A phenylalanine on a loop, flanked by a serine and an arginine, marks the binding site on this target, a plasmid stabilization protein from Sphaerotilaceae.

Target sequence: MQVRLLTEASADLDSIAEYIGQNNPRRARSFIHELRQKIFGLSTMAASFRVVPRYAASELRRRVHDPYQIFYIADVELGVVHVVRVLHSARDTDPLLVRYE

Starting minibinder, 89 residues: MSEEDKFEFDQNLDKLILIAGEKGLDVADAADLVQEFMTKVYSQRDKLSDEEFDELYKKEYKEFAKEFKKTFGKDKELMKILKKMEKIL

Predicted starting complex, target first:
């Protein structure tokens, strides 16, 4: 399957890189590489991670790369994985993911 | 563990999930166990020295492997991968 980042997810990655990079530019680079490996690895593993029950109507799934969570939807008909957000696990996701309820 | 060893270890964790799915086993349970293991070790990374982290990694892998075997222990291919991962540690 092809993996595509929605604009919000790309912005999330940029924000994570900037946040970590303020104090540790090398770690920001390595951490973003780790996140991208997990994101694009969904090309072969999109069905492996559970649908989040609260977001069952949209079939939103979650893959973890602590302390971040990668939220995505697999469109099997199109053969595309849409990565919708990459959010810190400590954040309240309710206002950020309400449209997927 | 070296960064290359950790990379190889991560590849084998993903392989456990992938193969469980390919064989029609409980892939969601395999993914849950892998993610729980990764969270347990990496949530403490910033608080630990490299040596303390490696010891935690070994300890949590033993618990992960024990739990993984409860569901997947009859699958010979998955058990070979677990054995390979143990040798990396």
């Amino acid at each position: 399957m092809q993996v595509r980042l929605l604009t919000e997810a790309s912005a999330d990655l940029d924000s994570i890189a900037e946040y970590i990079g303020q104090n540790n530019p090398r770690r920001a680079r390595s951490f973003i590489h780790e996140l991208r490996q997990k994101i694009f690895g969904l090309s072969t593993m999109a069905a492996s991670f559970r649908v989040v029950p609260r977001y069952a109507a949209s079939e939103l799934r979650r893959r973890v790369h602590d302390p971040y969570q990668i939220f995505y939807i697999a469109d099997v008909e199109l053969g595309v994985v849409h990565v919708v957000r990459v959010l810190h696990s400590a954040r309240d996701t309710d206002p950020l993911l309400v449209r997927y309820e | 563990m070296s960064e290359e060893d950790k990379f190889e270890f991560d590849q084998n964790l993903d392989k456990l999930i992938l193969i469980a799915g390919e064989k029609g086993l409980d892939v969601a349970d395999a993914a849950d166990l892998v993610q729980e293991f990764m969270t347990k070790v990496y949530s403490q990374r910033d608080k630990l020295s490299d040596e303390e982290f490696d010891e935690l990694y070994k300890k949590e892998y033993k618990e992960f492997a024990k739990e993984f075997k409860k569901t997947f222990g009859k699958d010979k291919e998955l058990m070979k991968i677990l054995k390979k991962m143990e040798k990396i540690l």

The binder surrounds that residue, Phe49, with Ile17 from its first helix and Ala31 and Gln35 from its second. Its Asp14 and Asp32 form salt bridges with the target's Arg63 and Arg50, respectively. Every structure and binding outcome here is a computer prediction, not a measurement. Each variant is built from the best design so far, the incumbent, and compared with it.

Q: What do I17E, D29L and M38S do together? Binder Ile17 rests on target Met45 and Phe49, while Asp29 and Met38 in helix 2 graze target Arg50 and Lys38.

A: They are predicted to impair binding severely, and no reliable pose emerges. Forcing a charge against a hydrophobic patch is a plausible cause, though the changes are not separated.

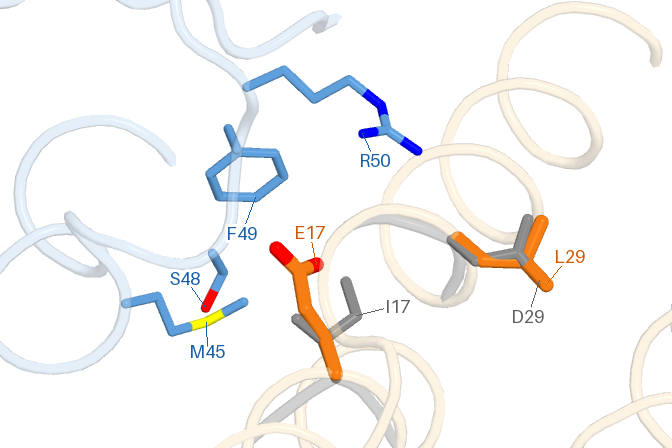
I17E and D29L overlaid on the incumbent's pose, with old side chains gray, new ones orange, and target Met45, Ser48, Phe49 and Arg50 blue. The close-ups each come from a single predicted structure, whose polar contacts are dashed; the text goes by what most predictions agree on, which may be fewer bonds.

Q: How about E3D, A28L and R45F? Of these binder positions, only Ala28 in helix 2 has a steady partner, target Arg50.

A: This variant is predicted to improve binding and becomes the incumbent. Leu28 spans target Ser48, Phe49 and Arg50, while Asp3 and Phe45 make no lasting contact. Fuller coverage of the loop may explain the gain, but all three changes carry forward together.

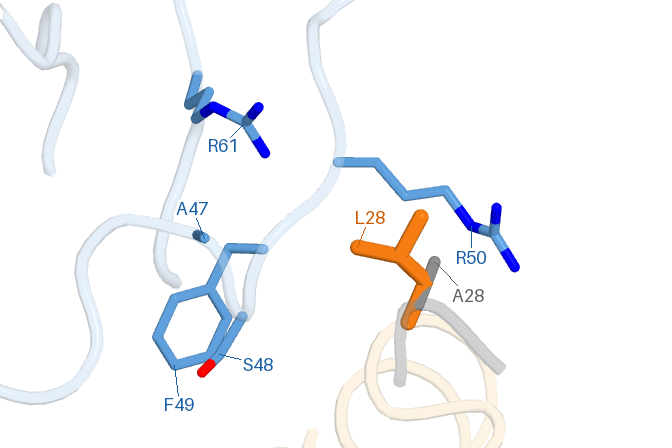
A28L beside target Ser48, Phe49 and Arg50.

Q: What does L18R do in helix 1, where the binder's leucine brushes target Thr44 and Met45?

A: It is predicted to impair binding. Arg18 keeps only a faint contact with Met45, and a charged group probably suits that nonpolar neighbor less well.

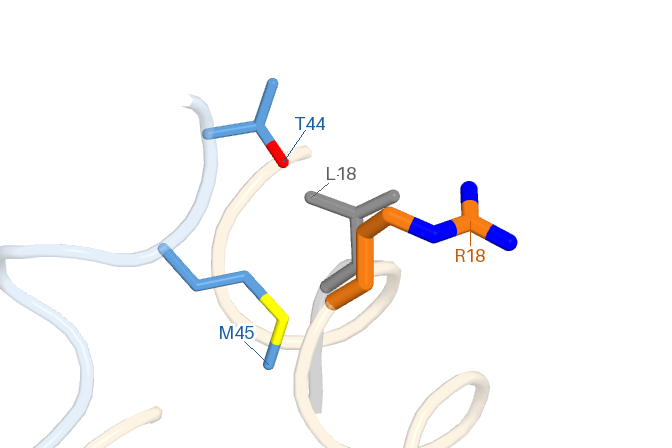
L18R near target Thr44 and Met45.

Q: What follows from F7Y, L28P and Q35M? Binder Phe7 skims target Gln37, and Leu28 covers the Phe49 loop. Binder Gln35 lies against target Phe49 and Val64, hydrogen bonding to the latter's backbone.

A: Predicted binding is greatly impaired, and the binder docks differently. Tyr7 meets the target's Asp14 backbone and Ala17, Pro28 its Gln2, and Met35 its Arg36, Gln37 and Phe40. Proline may disturb helix 2, and methionine cannot replace glutamine's hydrogen bond.

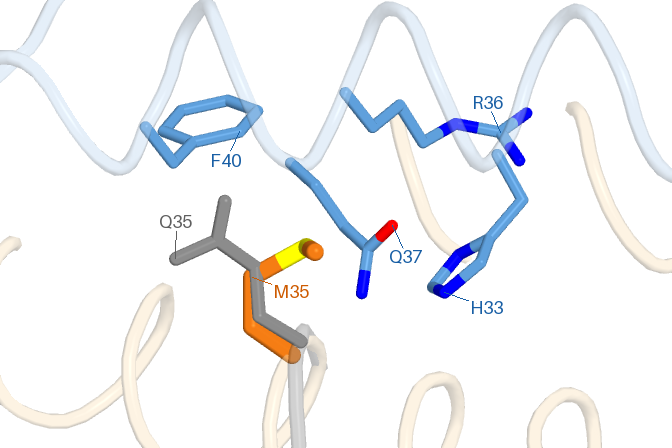
Q35M with the old binder laid onto the new pose, near target Arg36, Gln37 and Phe40.

Q: And Q35Y alone, replacing the glutamine that contacts target Phe49 and Val64?

A: The change is predicted to impair binding sharply, leaving no dependable pose. A rigid ring likely cannot reproduce the amide's fit against the target backbone.

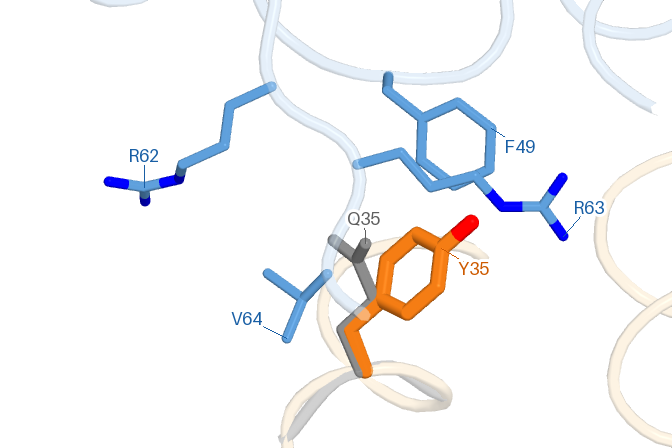
Q35Y overlaid on the incumbent's pose, with target Phe49, Arg63 and Val64.

Q: What happens with D32M? This helix 2 aspartate leans on target Arg50 and pairs with its charge.

A: A large loss of binding is predicted, with no convincing placement of the binder. Methionine offers packing but no charge, which suggests that the salt bridge matters.

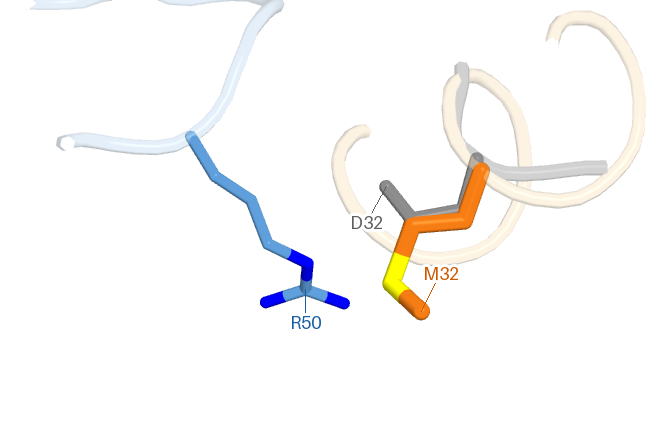
D32M overlaid on the incumbent's pose beside target Arg50.

Q: How do G21E, Q44N and T71R fare? These binder positions, in helices 1, 2 and 3, have no consistent target contact.

A: Together they are predicted to impair binding heavily. Glu21 hydrogen bonds to target Ser48, and the other two stay uninvolved. Binder Asp14 and Leu18 gain packing against target Met45, as does Tyr42 against target Arg27. The contacts do not explain the loss.

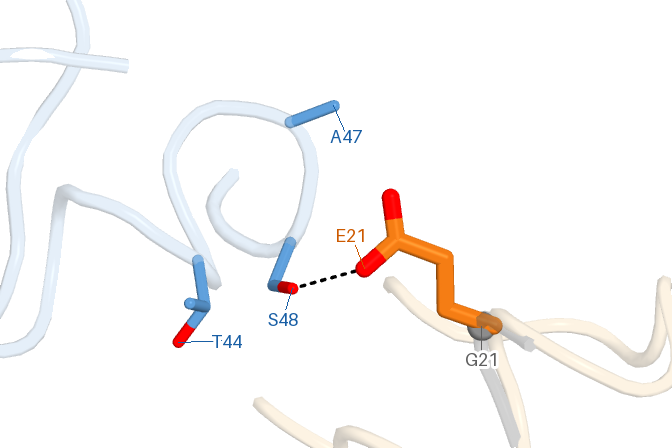
G21E near target Thr44, Ala47 and Ser48.

Q: What about D10S, L18E and L28K? Binder Asp10 sits near the like-charged target Glu34, Leu18 grazes target Thr44 and Met45, and Leu28 lies along the Phe49 loop.

A: Binding is predicted to suffer badly. The pose shifts, and new contacts appear, including hydrogen bonds from Ser10 to target Lys38 and from Lys28 to the target's Ala47 backbone. But Lys28 gives up packing on Ser48 and Phe49 and approaches the target's positive Arg61, which may outweigh them.

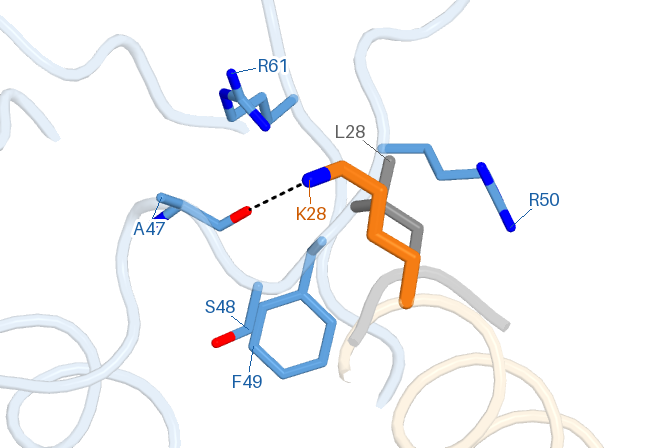
L28K among target Ala47, Phe49, Arg50 and Arg61.

Q: What comes of D14Y, D32W and Q35W? The old binder residues supply salt bridges to target Arg63 and Arg50 and the hydrogen bond to Val64.

A: The trio is predicted to impair binding drastically, and the binder has no settled pose. Bulky aromatics presumably cannot stand in for these polar pairings.

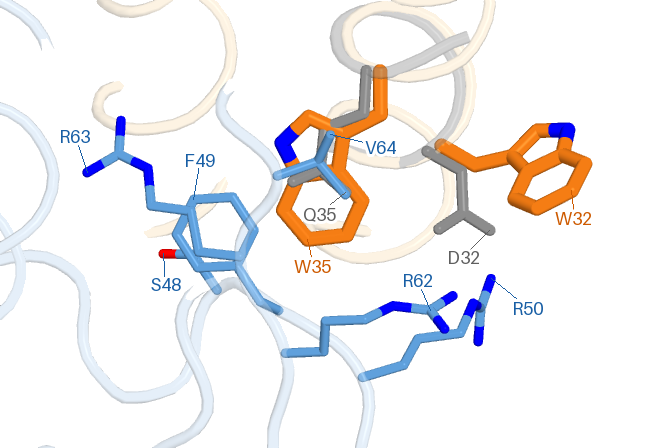
Q35W and D32W overlaid on the incumbent's pose, with target Phe49, Arg50 and Val64.

Q: How does helix 2 respond to L28K, D29K and Q35E? Its Leu28 covers the target's Phe49 loop, Asp29 brushes Arg50, and Gln35 bonds to the Val64 backbone.

A: Predicted binding falls steeply, again without a trustworthy pose. The lysines may repel target Arg50, and glutamate lacks glutamine's hydrogen bond donor.

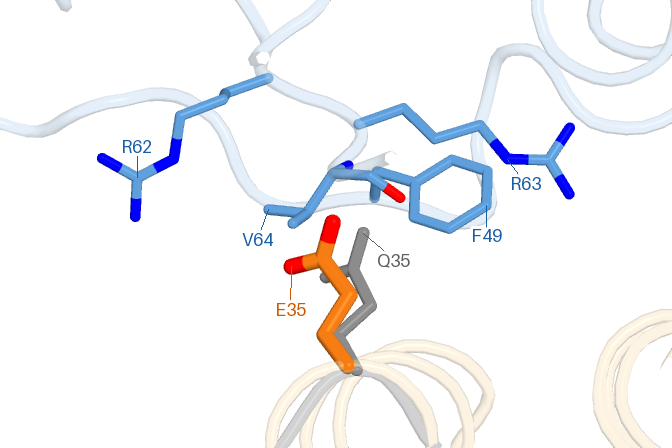
Q35E overlaid on the incumbent's pose near target Phe49, Arg63 and Val64.

Q: What does Y42V do, further along helix 2, where the tyrosine lightly touches target Asp66?

A: It is predicted to impair binding. Val42 settles against Asp66, while binder Lys6 comes near the target's Arg27. That repulsion or the lost aromatic surface could be responsible.

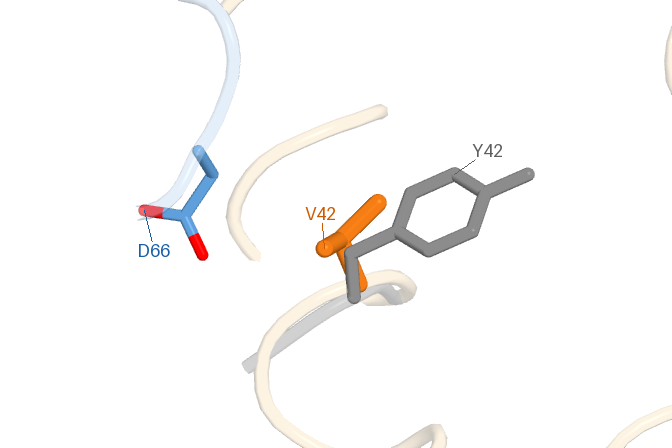
Y42V beside target Asp66.

Q: And F45D, at a helix 2 position with no steady target partner?

A: Predicted binding is essentially unchanged, so the incumbent keeps Phe45. Asp45 finds no partner either. Elsewhere, binder Asp10 gains a salt bridge to target Lys38, and Asp32 loses its packing against target Arg50. The ring seems dispensable here.

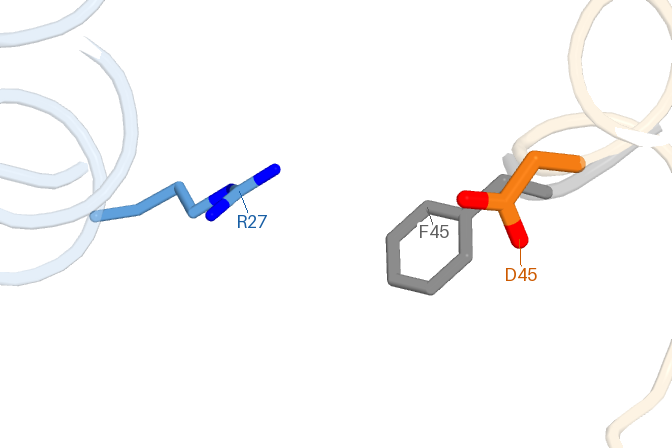
F45D with target Arg27.

Q: What is the effect of M38E? This helix 2 methionine makes no stable target contact in the incumbent.

A: It is predicted to improve binding greatly, and the variant becomes the incumbent. Binder Glu38 forms a salt bridge with target Lys38, and binder Lys6 gains another with target Glu34. The likely reason is that an idle side chain now complements a charge on the target's helix.

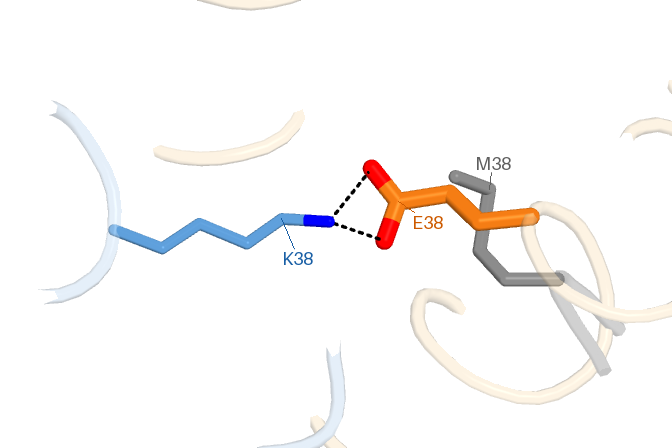
M38E beside target Lys38.

Q: What about D46L, where the binder's helix 2 aspartate just reaches target Asn24?

A: This change is predicted to impair binding. Leu46 lies against target Arg27, which also hydrogen bonds to the binder's Phe45 backbone. However, binder Ile17 loses its packing on target Phe49, and Leu28 on Ser48, so a gain at the edge may come at the center's expense.

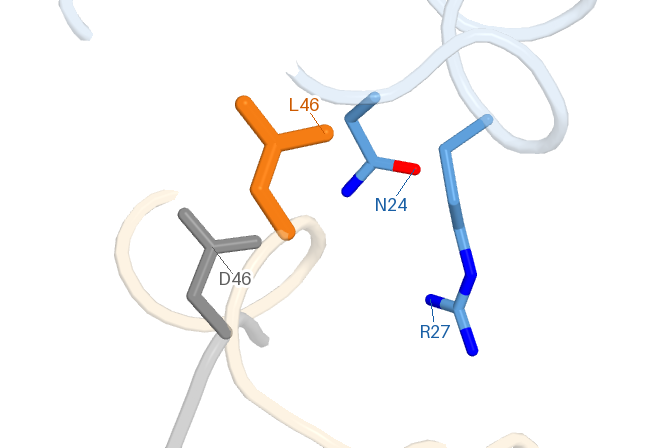
D46L near target Asn24 and Arg27.

Q: How does Q44N fare alone, given that this helix 2 glutamine has no regular target contact?

A: Binding is predicted to stay about level, and the incumbent stands. Asn44 remains out of contact, although binder Ile17 loses its packing on target Phe49, so that loss alone seems tolerable. The result points toward G21E or T71R as the earlier trio's problem.

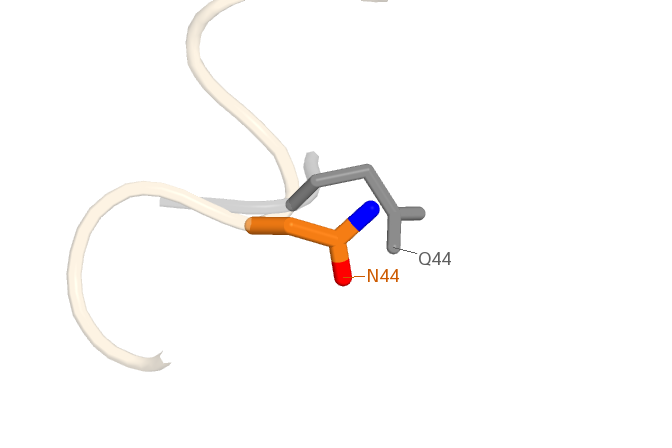
Q44N, with no target residue close enough to draw.

Q: What do K6Y, L18R and T39S do? Binder Lys6 pairs with target Glu34, Leu18 now sits against Thr44 and Met45, and Thr39 rests on Asp66.

A: The combination is predicted to impair binding. Tyr6 has no steady partner, Arg18 retains only target Met45, and Ser39 still meets target Asp66. The missing salt bridge and reduced packing may both contribute.

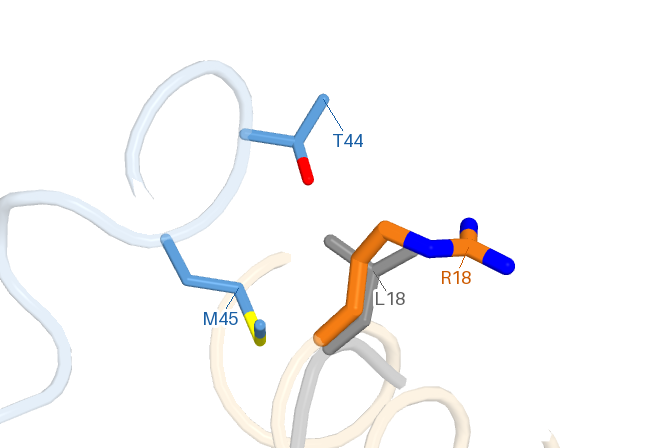
L18R with target Thr44 and Met45.

Q: What if L18R comes with G21Q and M85I? Binder Leu18 contacts target Thr44 and Met45, while Gly21 in helix 1 and Met85 in helix 4 lack steady partners.

A: Little change in binding is predicted, and the incumbent stays. Arg18 touches target Met45, and Ile85 remains uninvolved. Gln21 also rests on Met45 and hydrogen bonds to target Ser48 and the backbones of Thr44 and Ser48, perhaps offsetting the arginine's cost.

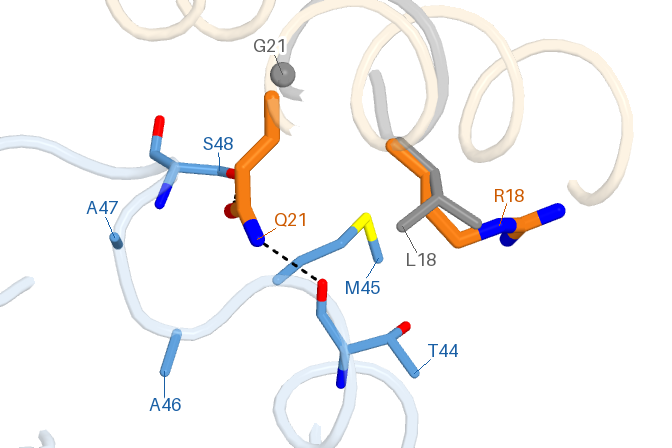
G21Q and L18R near target Thr44, Met45 and Ser48.

The best design overall is the M38E variant, which also carries E3D, A28L and R45F. It is predicted to bind far better than the starting design, with a confidently modelled interface.

Final sequence: MSDEDKFEFDQNLDKLILIAGEKGLDVLDAADLVQEFETKVYSQFDKLSDEEFDELYKKEYKEFAKEFKKTFGKDKELMKILKKMEKIL

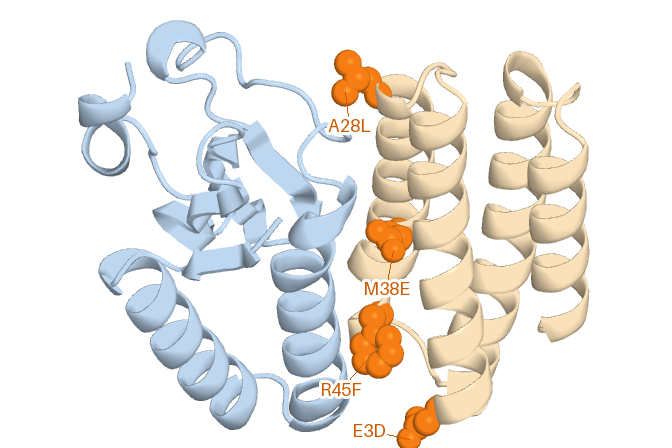
The final complex, with the target pale blue, the binder pale orange and side chains that differ from the start as orange spheres.

The predictions favor a nonpolar center against this target. Binder Ile17 and Leu18 cover target Met45, while Val27, Leu28 and Ala31 line the loop from Ser48 to Arg50. Beside them, binder position 35 favors glutamine, which both packs against target Phe49 and hydrogen bonds to the Val64 backbone.

Around that center, they favor complementary charges: binder Asp32 with target Arg50, Glu38 with Lys38, Asp14 with Arg63, and Lys6 with Glu34. The first two pairings have the firmest support, because single changes test them.

On the binder, the predictions argue against replacing Gln35, removing the charge of Asp32, shrinking Tyr42 to valine or putting leucine at position 46. Charges at positions 17, 18 and 28 also look unfavorable, although most of that evidence comes from combined changes, and Arg18 is tolerated alongside G21Q and M85I. New contacts alone are a poor guide, since several variants add them and still lose predicted binding.